Biochemist: The binder covers a largely helical surface of a Mucilaginibacter DUF4294 domain-containing protein, where hydrophobic patches lie among charged side chains.

The target is: MGKFFLIFIGIVFIAQTDKAQPNPKVWTPKYEVGLYNYLDSTSKSVMPDPVKRKKYVVFLVRRIKEGIPNGINSVSKDSLQSLHIRVEREYAIQEHNTGNADLVPFYEKWSPYTEKAFRQNYVAILGPKYPATVNKFCDCVIGKLKKIYPDSVLLPLPKDINKKVSKECLDVLQTP

The starting 63-residue minibinder is: SLKEKVESLLKEAIKASGEEFENIVAEIERLLRERVKNGEDEYTIRRMAFFLGQIVVLNEVLS

Folding the sequences together gives this model.
């Protein structure tokens, strides 16, 4: 799972460990501030610019509240994770469609053009040294990425995910 | 253009190692951060950042 999936797991645990807060049917100001602070902290490495990160986190908090108006305890953990994924996709599409110059990661739908972009890049990097196996390496990476991102892929790839799938496919690259 | 300059640096980064590699990567990152000032569209900038990420990760994984 990518970094963004784990953020919501942490949110659920933060809410559950706040013994001073009631178990709300609706959002409280304290819980909302807690969610904001959590998302701000966990997105800092991906989005170091505080102005851009604030815009991102504010959007996430708003859309999450709209998606679960009766509070986090009104839905399962799986539903909460699904909501987070949808909201991240909406932000990425919004930023792309408005032409903002921010380097916010963007979900791009899998298509022949998306796959061609991966392949052209890997061939450029690896083709001179691994001409016989680079296309099989690319197939391996795309296949693993489609399991993580079945509909649309997050670009640029989070470094942890990119490193993991690349390492998992090295045998394909290095074995004719 | 900015696109052509970044594309040239990406190709040089693939061939480079050590300090030269790190300097080229830093220059590409600097140019991508200045994209608004140079008028490049967001989609083009995202594609270049994607390619740079593949170069950096493969350099790390294959070292």
């Amino acid at each position: 799972m990518g970094k963004f999936f784990l953020i919501f797991i942490g949110i659920v645990f933060i809410a559950q460990t706040d013994k001073a807060q009631p178990n709300p049917k609706v959002w409280t100001p304290k819980y909302e501030v807690g969610l904001y602070n959590y998302l701000d902290s966990t997105s800092k490495s991906v989005m170091p610019d505080p102005v851009k990160r604030k815009k991102y986190v504010v959007f996430l908090v708003r859309r999450i509240k709209e998606g679960i108006p009766n509070g986090i305890n009104s839905v399962s953990k799986d539903s909460l994770q699904s909501l987070h994924i949808r909201v991240e996709r909406e932000y990425a599409i919004q930023e792309h469609n408005t032409g903002n110059a921010d380097l916010v990661p963007f979900y791009e739908k899998w298509s022949p053009y998306t796959e061609k972009a991966f392949r052209q890049n890997y061939v450029a990097i690896l083709g001179p040294k691994y001409p016989a196996t680079v296309n099989k390496f690319c197939d391996c990476v795309i296949g693993k990425l489609k399991k993580i991102y079945p509909d649309s892929v997050l670009l640029p790839l989070p470094k942890d995910i990119n490193k993991k799938v690349s390492k998992e496919c090295l045998d394909v690259l290095q074995t004719p | 253009s900015l696109k052509e300059k970044v594309e040239s640096l990406l190709k040089e980064a693939i061939k480079a190692s050590g300090e030269e590699f790190e300097n080229i990567v830093a220059e590409i990152e600097r140019l991508l951060r200045e994209r608004v000032k140079n008028g490049e569209d967001e989609y083009t900038i995202r594609r270049m950042a994607f390619f740079l990420g593949q170069i950096v990760v493969l350099n790390e994984v294959l070292s």

How does it sit?

Structural biologist: Mainly on its third helix. All structures and binding effects here are computed and would need testing by experiment. Each round changes the binder and compares it with the reference, the best design so far.

Biochemist: Neither E12 in helix 1 nor V36 in helix 2 steadily touches the target. Rate E12Q with V36I: positive, negative or null for affinity?

Structural biologist: Positive, by prediction, so both enter the reference. Q12 makes no steady contact, but I36 reaches target H96 and A101, and binder E40 gains a backbone hydrogen bond to H96. The extra packing may help, though neither change is tested alone.

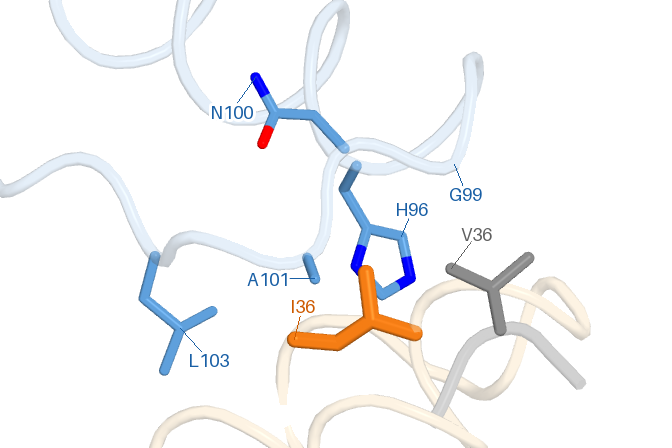
V36I near target H96 and A101, with the old side chain gray, the new orange and target residues blue. Here and below, any dashes link polar atoms that lie close in one sampled model; only those that persist from model to model count as bonds in the text.

Biochemist: In helix 3, R47 grazes target Q120, while Q54 hydrogen-bonds to N121 and lies against Y122. Does R47L with Q54W make a better or worse binder?

Structural biologist: Far worse, as modelled, with no reliable placement on the target. Tryptophan may crowd a snug polar site, but the changes can't be separated.

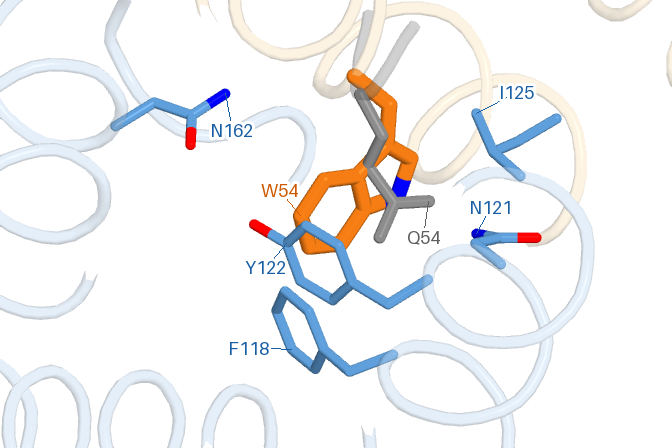
Q54W near target N121 and Y122.

Biochemist: V61 nestles among target K163, S166, K167 and L170. Would V61E help or hurt?

Structural biologist: Hurt badly, the prediction says, and the pose becomes uncertain. Despite the lysines, this spot probably wants hydrophobic contact with their stems and L170.

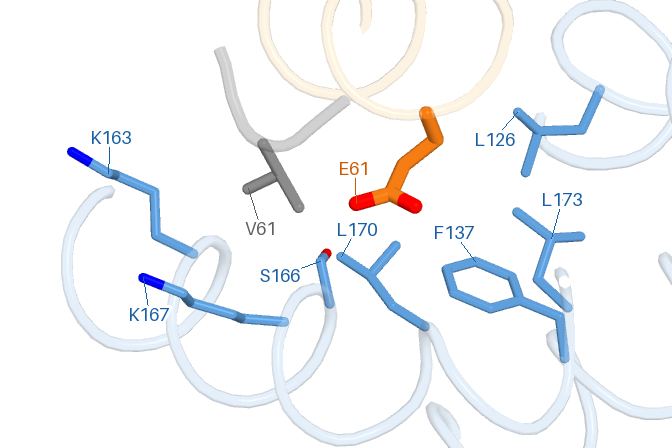
V61E laid onto the reference pose, near target K163, K167 and L170.

Biochemist: E60 forms salt bridges with target K159 and K163. How do you rate E60N?

Structural biologist: Strongly negative, most likely; no dependable pose emerges. Shorter, neutral asparagine presumably can't replace that charge pairing.

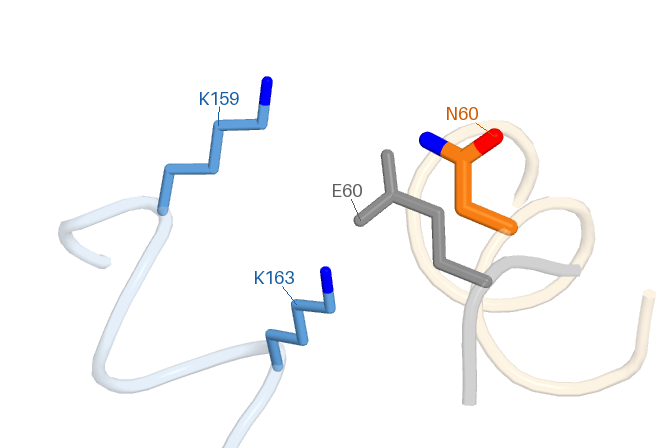
E60N beside target K159 and K163.

Biochemist: F50 rests on target A117, F118 and L155, and F51 on N121, A124 and I125. Better or worse with F50N and F51Y?

Structural biologist: Neither; predicted binding stays comparable, and the reference stands. N50 contacts L155 and P156 and hydrogen-bonds to the L157 backbone, perhaps offsetting its lost ring. Y51 still covers N121 and I125.

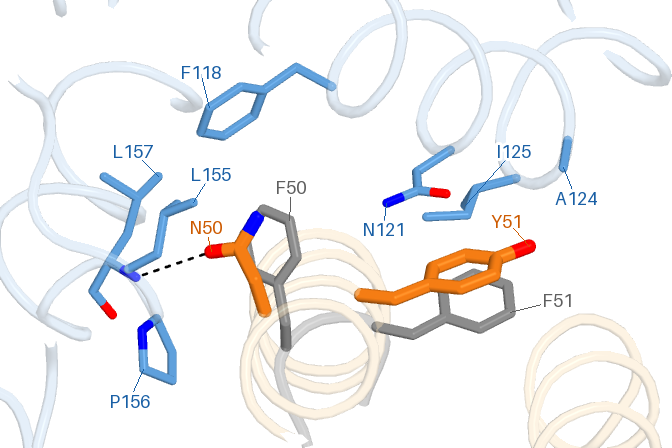
F50N and F51Y near target N121, I125, L155 and L157.

Biochemist: R46 touches target L103 and F106 and hydrogen-bonds to the V104 backbone. L58 sits among Y122, I125, L126 and F137. Do R46N and L58W help or hurt?

Structural biologist: They're expected to hurt greatly, leaving the binder's position unresolved. Tryptophan may overfill the pocket, or asparagine may lack arginine's reach.

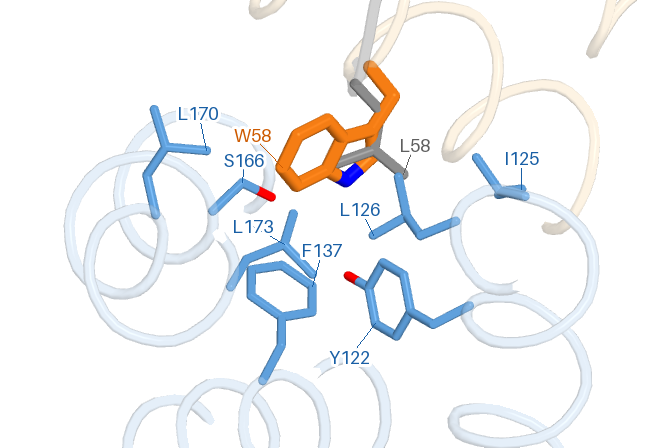
L58W among target Y122, I125, L126 and F137.

Biochemist: I55 leans on target I125. Your rating for I55F?

Structural biologist: Strongly negative in the model, with no convincing arrangement of the complex. The ring is probably too bulky there.

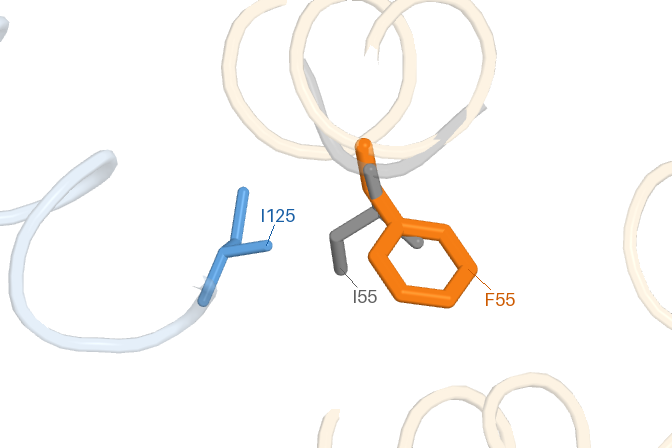
I55F beside target I125.

Biochemist: Y43 has no steady partner, and R47 only brushes target Q120. Is Y43L with R47F better or worse?

Structural biologist: Much worse, by computation. F47 meets target Y113 and A117, and L43 skims Y113, but binder E40 and E42 lose H96. The new packing apparently doesn't compensate.

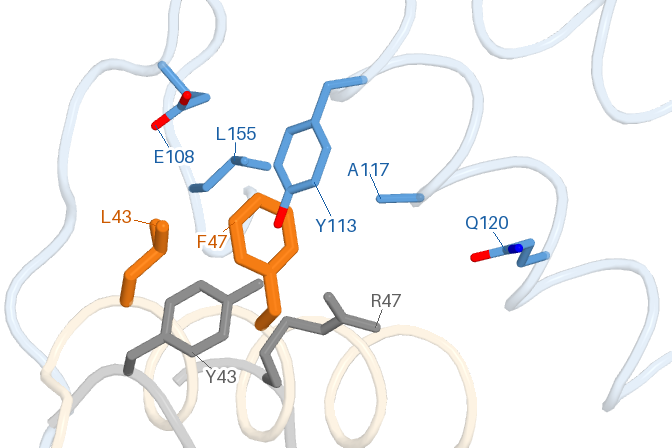
R47F and Y43L near target Y113, A117 and Q120.

Biochemist: Loop residue E40 has that backbone bond to target H96, and F51 covers N121, A124 and I125. Would E40K with F51V help?

Structural biologist: They should hurt a lot. K40 loses the bond and V51 scarcely reaches N121. Valine seems too small, though either change could be responsible.

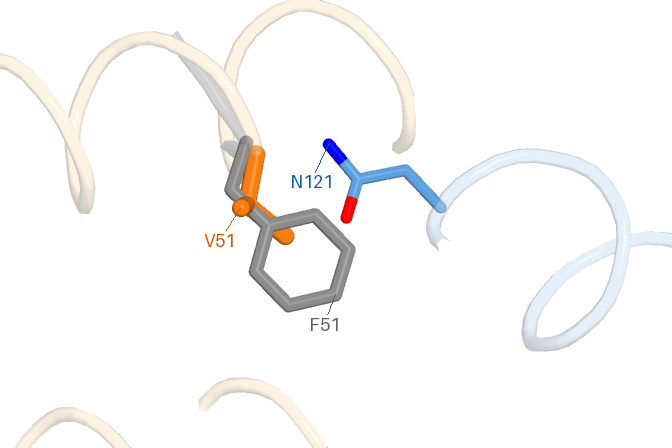
F51V near target N121, with the old binder laid onto the new pose.

Biochemist: V56 just skims target K159, and L58 fills the pocket by Y122 and F137. Rate V56M with L58M.

Structural biologist: Negative, most likely. M58 keeps the same partners, M56 has no steady one, and binder L62 slips off target L170. Flexible methionine may fit less snugly, but I can't assign the loss.

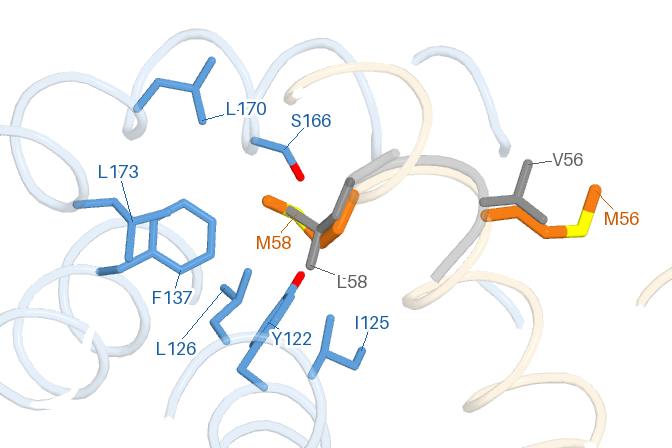
L58M and V56M, with target Y122, I125, L126 and F137.

Biochemist: K37 in helix 2 grazes target G99 and A101; R46 holds L103, V104 and F106. Better or worse with K37Y and R46A?

Structural biologist: Far worse, as predicted. Neither new residue finds a steady partner, and the binder shifts, losing contacts with H96. As with R46N, shortening arginine may remove an anchor, though neither round isolates it.

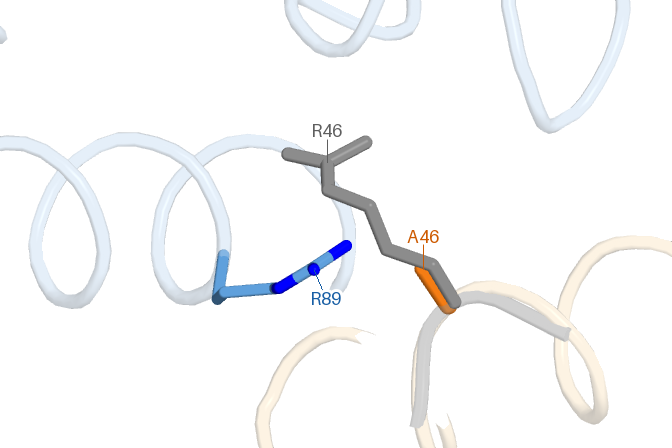
R46A near target R89, with the old binder laid onto the new pose.

Biochemist: Back to F51, over target N121, A124 and I125. Does F51H alone help or hurt?

Structural biologist: It's computed to hurt severely. H51 hydrogen-bonds to N121 and keeps I125 but loses A124. Considering tyrosine and valine too, the site seems to prefer a large, mostly hydrophobic ring.

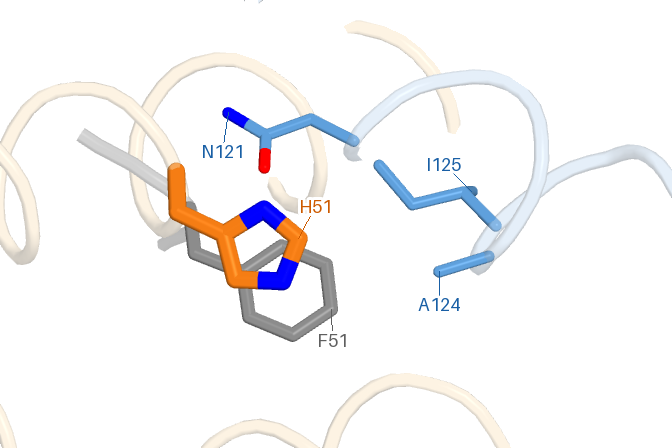
F51H near target N121, A124 and I125.

Biochemist: R33 in helix 2 lies against target A101. How does R33L rate?

Structural biologist: Strongly negative, most likely. L33 contacts I93 instead, and the shifted binder loses its hydrogen bonds to H96 and V104. Leucine may favor a poorer alignment.

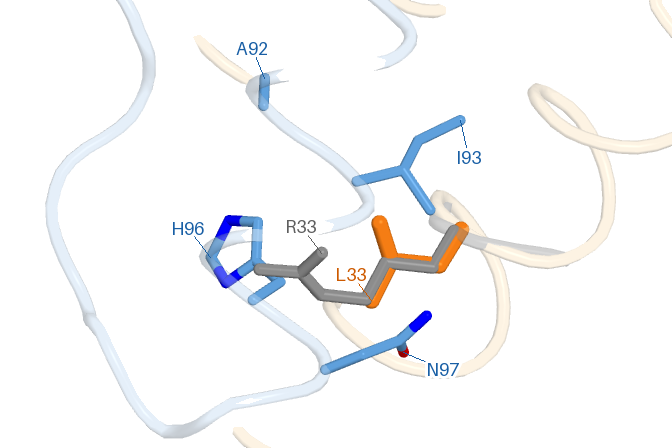
R33L near target I93 and H96, with the old binder laid onto the new pose.

Biochemist: E42 in helix 3 forms a salt bridge with target R89 and touches H96; F51 covers N121, A124 and I125. Is E42L with F51Q better or worse?

Structural biologist: Much worse in the prediction. L42 only brushes A92, I93 and H96, while Q51 retains just N121. Losing the ring is a plausible cause, though this pair can't establish that.

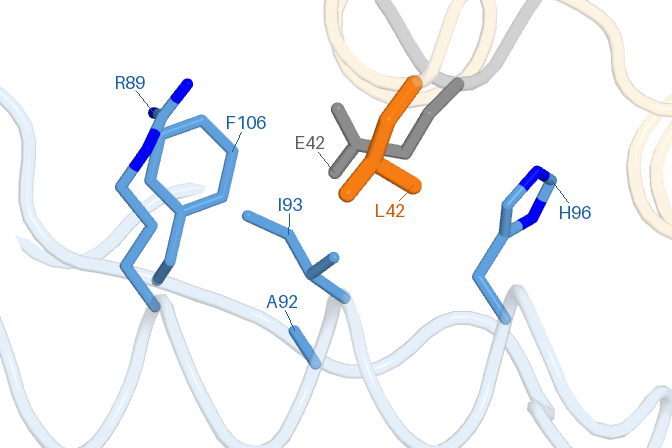
E42L near target R89, I93 and H96.

Biochemist: R33 rests on target A101, and K37 brushes G99 and A101. Would R33Y with K37I help or hurt?

Structural biologist: Hurt considerably, as modelled. Y33 meets H96 and I37 meets I93, but the binder shifts, and I36, E40 and E42 lose H96. Again, hydrophobic replacements here may pull it out of register.

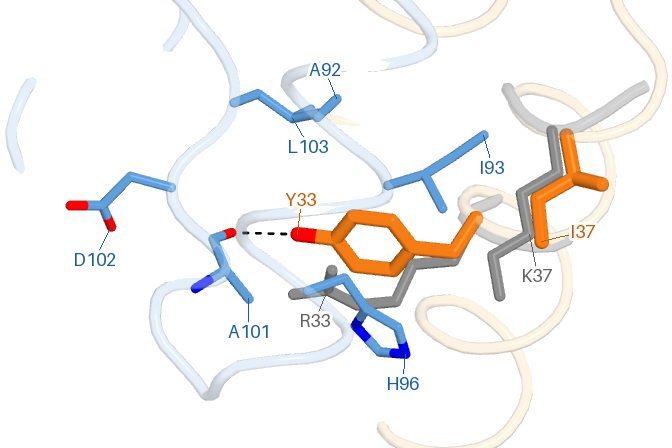
R33Y and K37I near target I93, H96 and A101, with the old binder laid onto the new pose.

Biochemist: V56 makes only glancing contact with target K159. Rate V56Q.

Structural biologist: Strongly negative, by prediction. Q56 has no steady partner, and distant contacts with H96 and A117 disappear. The local contacts don't explain so large a loss.

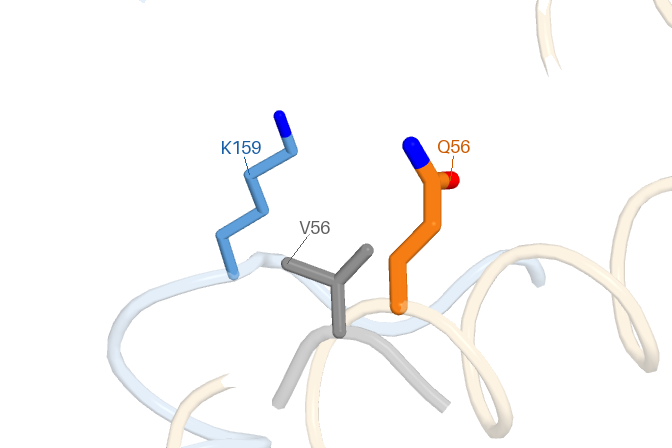
V56Q near target K159.

Biochemist: G53 sits just within reach of target N162. Better or worse with G53N?

Structural biologist: Worse, most likely. N53 hydrogen-bonds to N162, yet binder E40 and E42 lose H96. A side chain here may wedge the helix away.

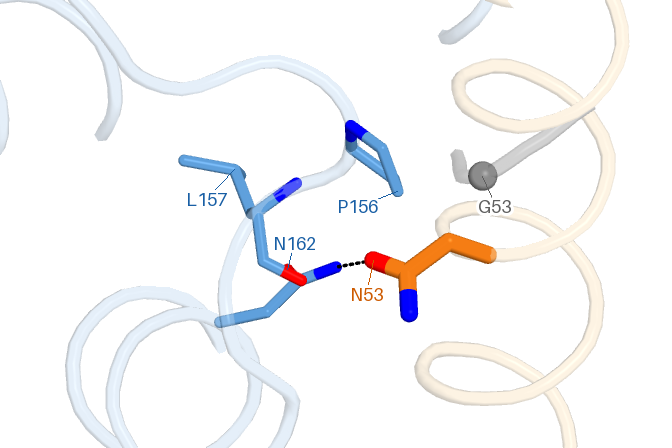
G53N near target P156, L157 and N162.

Biochemist: E42 pairs with target R89 and touches H96. Does E42L alone help or hurt?

Structural biologist: It's predicted to help, and joins the reference. L42 settles against I93, H96 and F106. Binder Y43 also reaches F106, and R46 moves its hydrogen bond to that residue's backbone. Hydrophobic packing apparently outweighs the salt bridge, which points to F51Q as the earlier pair's problem.

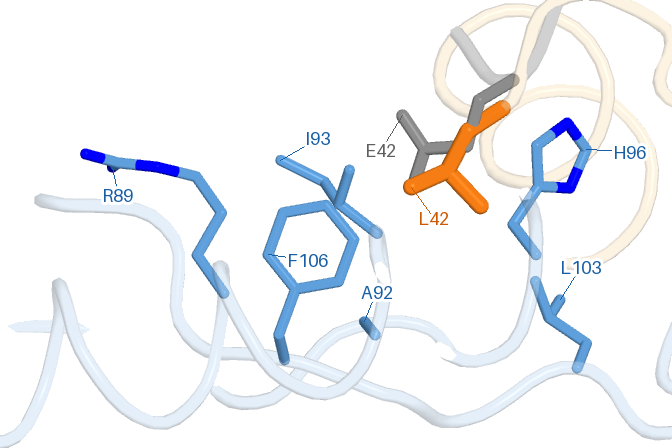
E42L near target R89, I93, H96 and F106.

Biochemist: L58 occupies the pocket by target Y122 and F137, and V61 contacts K167 and L170. Rate L58M with V61E.

Structural biologist: Strongly negative, most likely. M58 keeps its partners, but E61 only skims K163, K167 and L170, and binder L62 loses L170. Glutamate is the likelier cause, given its result alone.

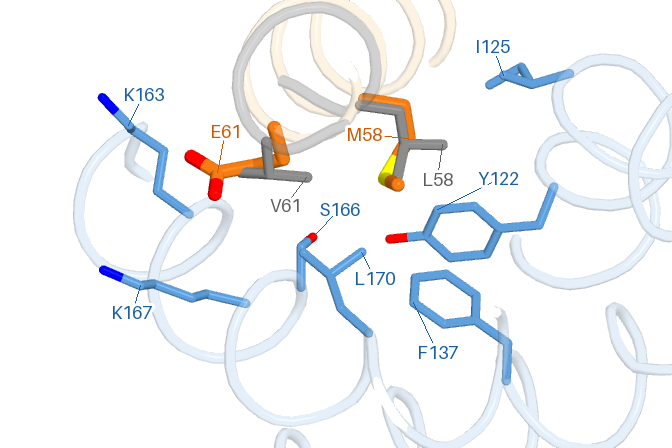
L58M and V61E near target Y122, F137, K167 and L170.

Biochemist: Which design comes out best?

Structural biologist: The one carrying E12Q, V36I and E42L, predicted to bind far better than the start, with a confidently modelled interface: SLKEKVESLLKQAIKASGEEFENIVAEIERLLRERIKNGEDLYTIRRMAFFLGQIVVLNEVLS

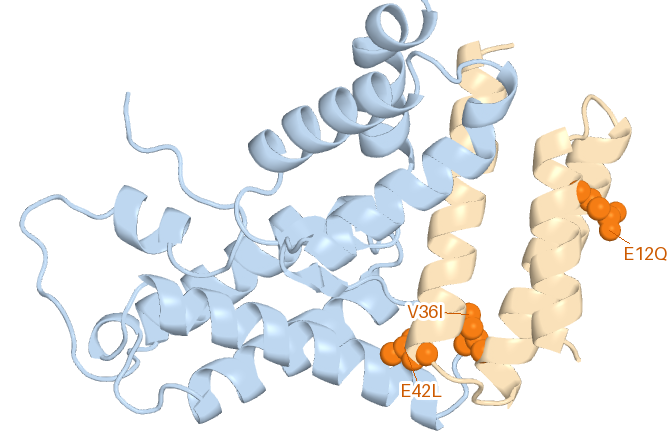
The final complex, target pale blue and binder pale orange, with changed side chains as orange spheres.

Biochemist: So what does this target want?

Structural biologist: The predictions favor a hydrophobic face on helix 3: leucine at 42 against target I93, H96 and F106, phenylalanine or perhaps tyrosine at 51 over I125, isoleucine at 55, leucine at 58 in the Y122 and F137 pocket, and valine at 61 against L170. Binder I36 adds packing on A101 and L103, while position 50 tolerates asparagine, at least alongside Y51.

They also favor an acid at 60, facing target K159 and K163. Binder R46 and Q54 appear worth keeping for their hydrogen bonds, though neither is changed alone, and R33, G53 and V56 look best retained. The predictions argue against extra bulk at 55 and possibly 54 and 58, small or strongly polar residues at 51, an acid at 61, and hydrophobic replacements at 33 that shift the binder.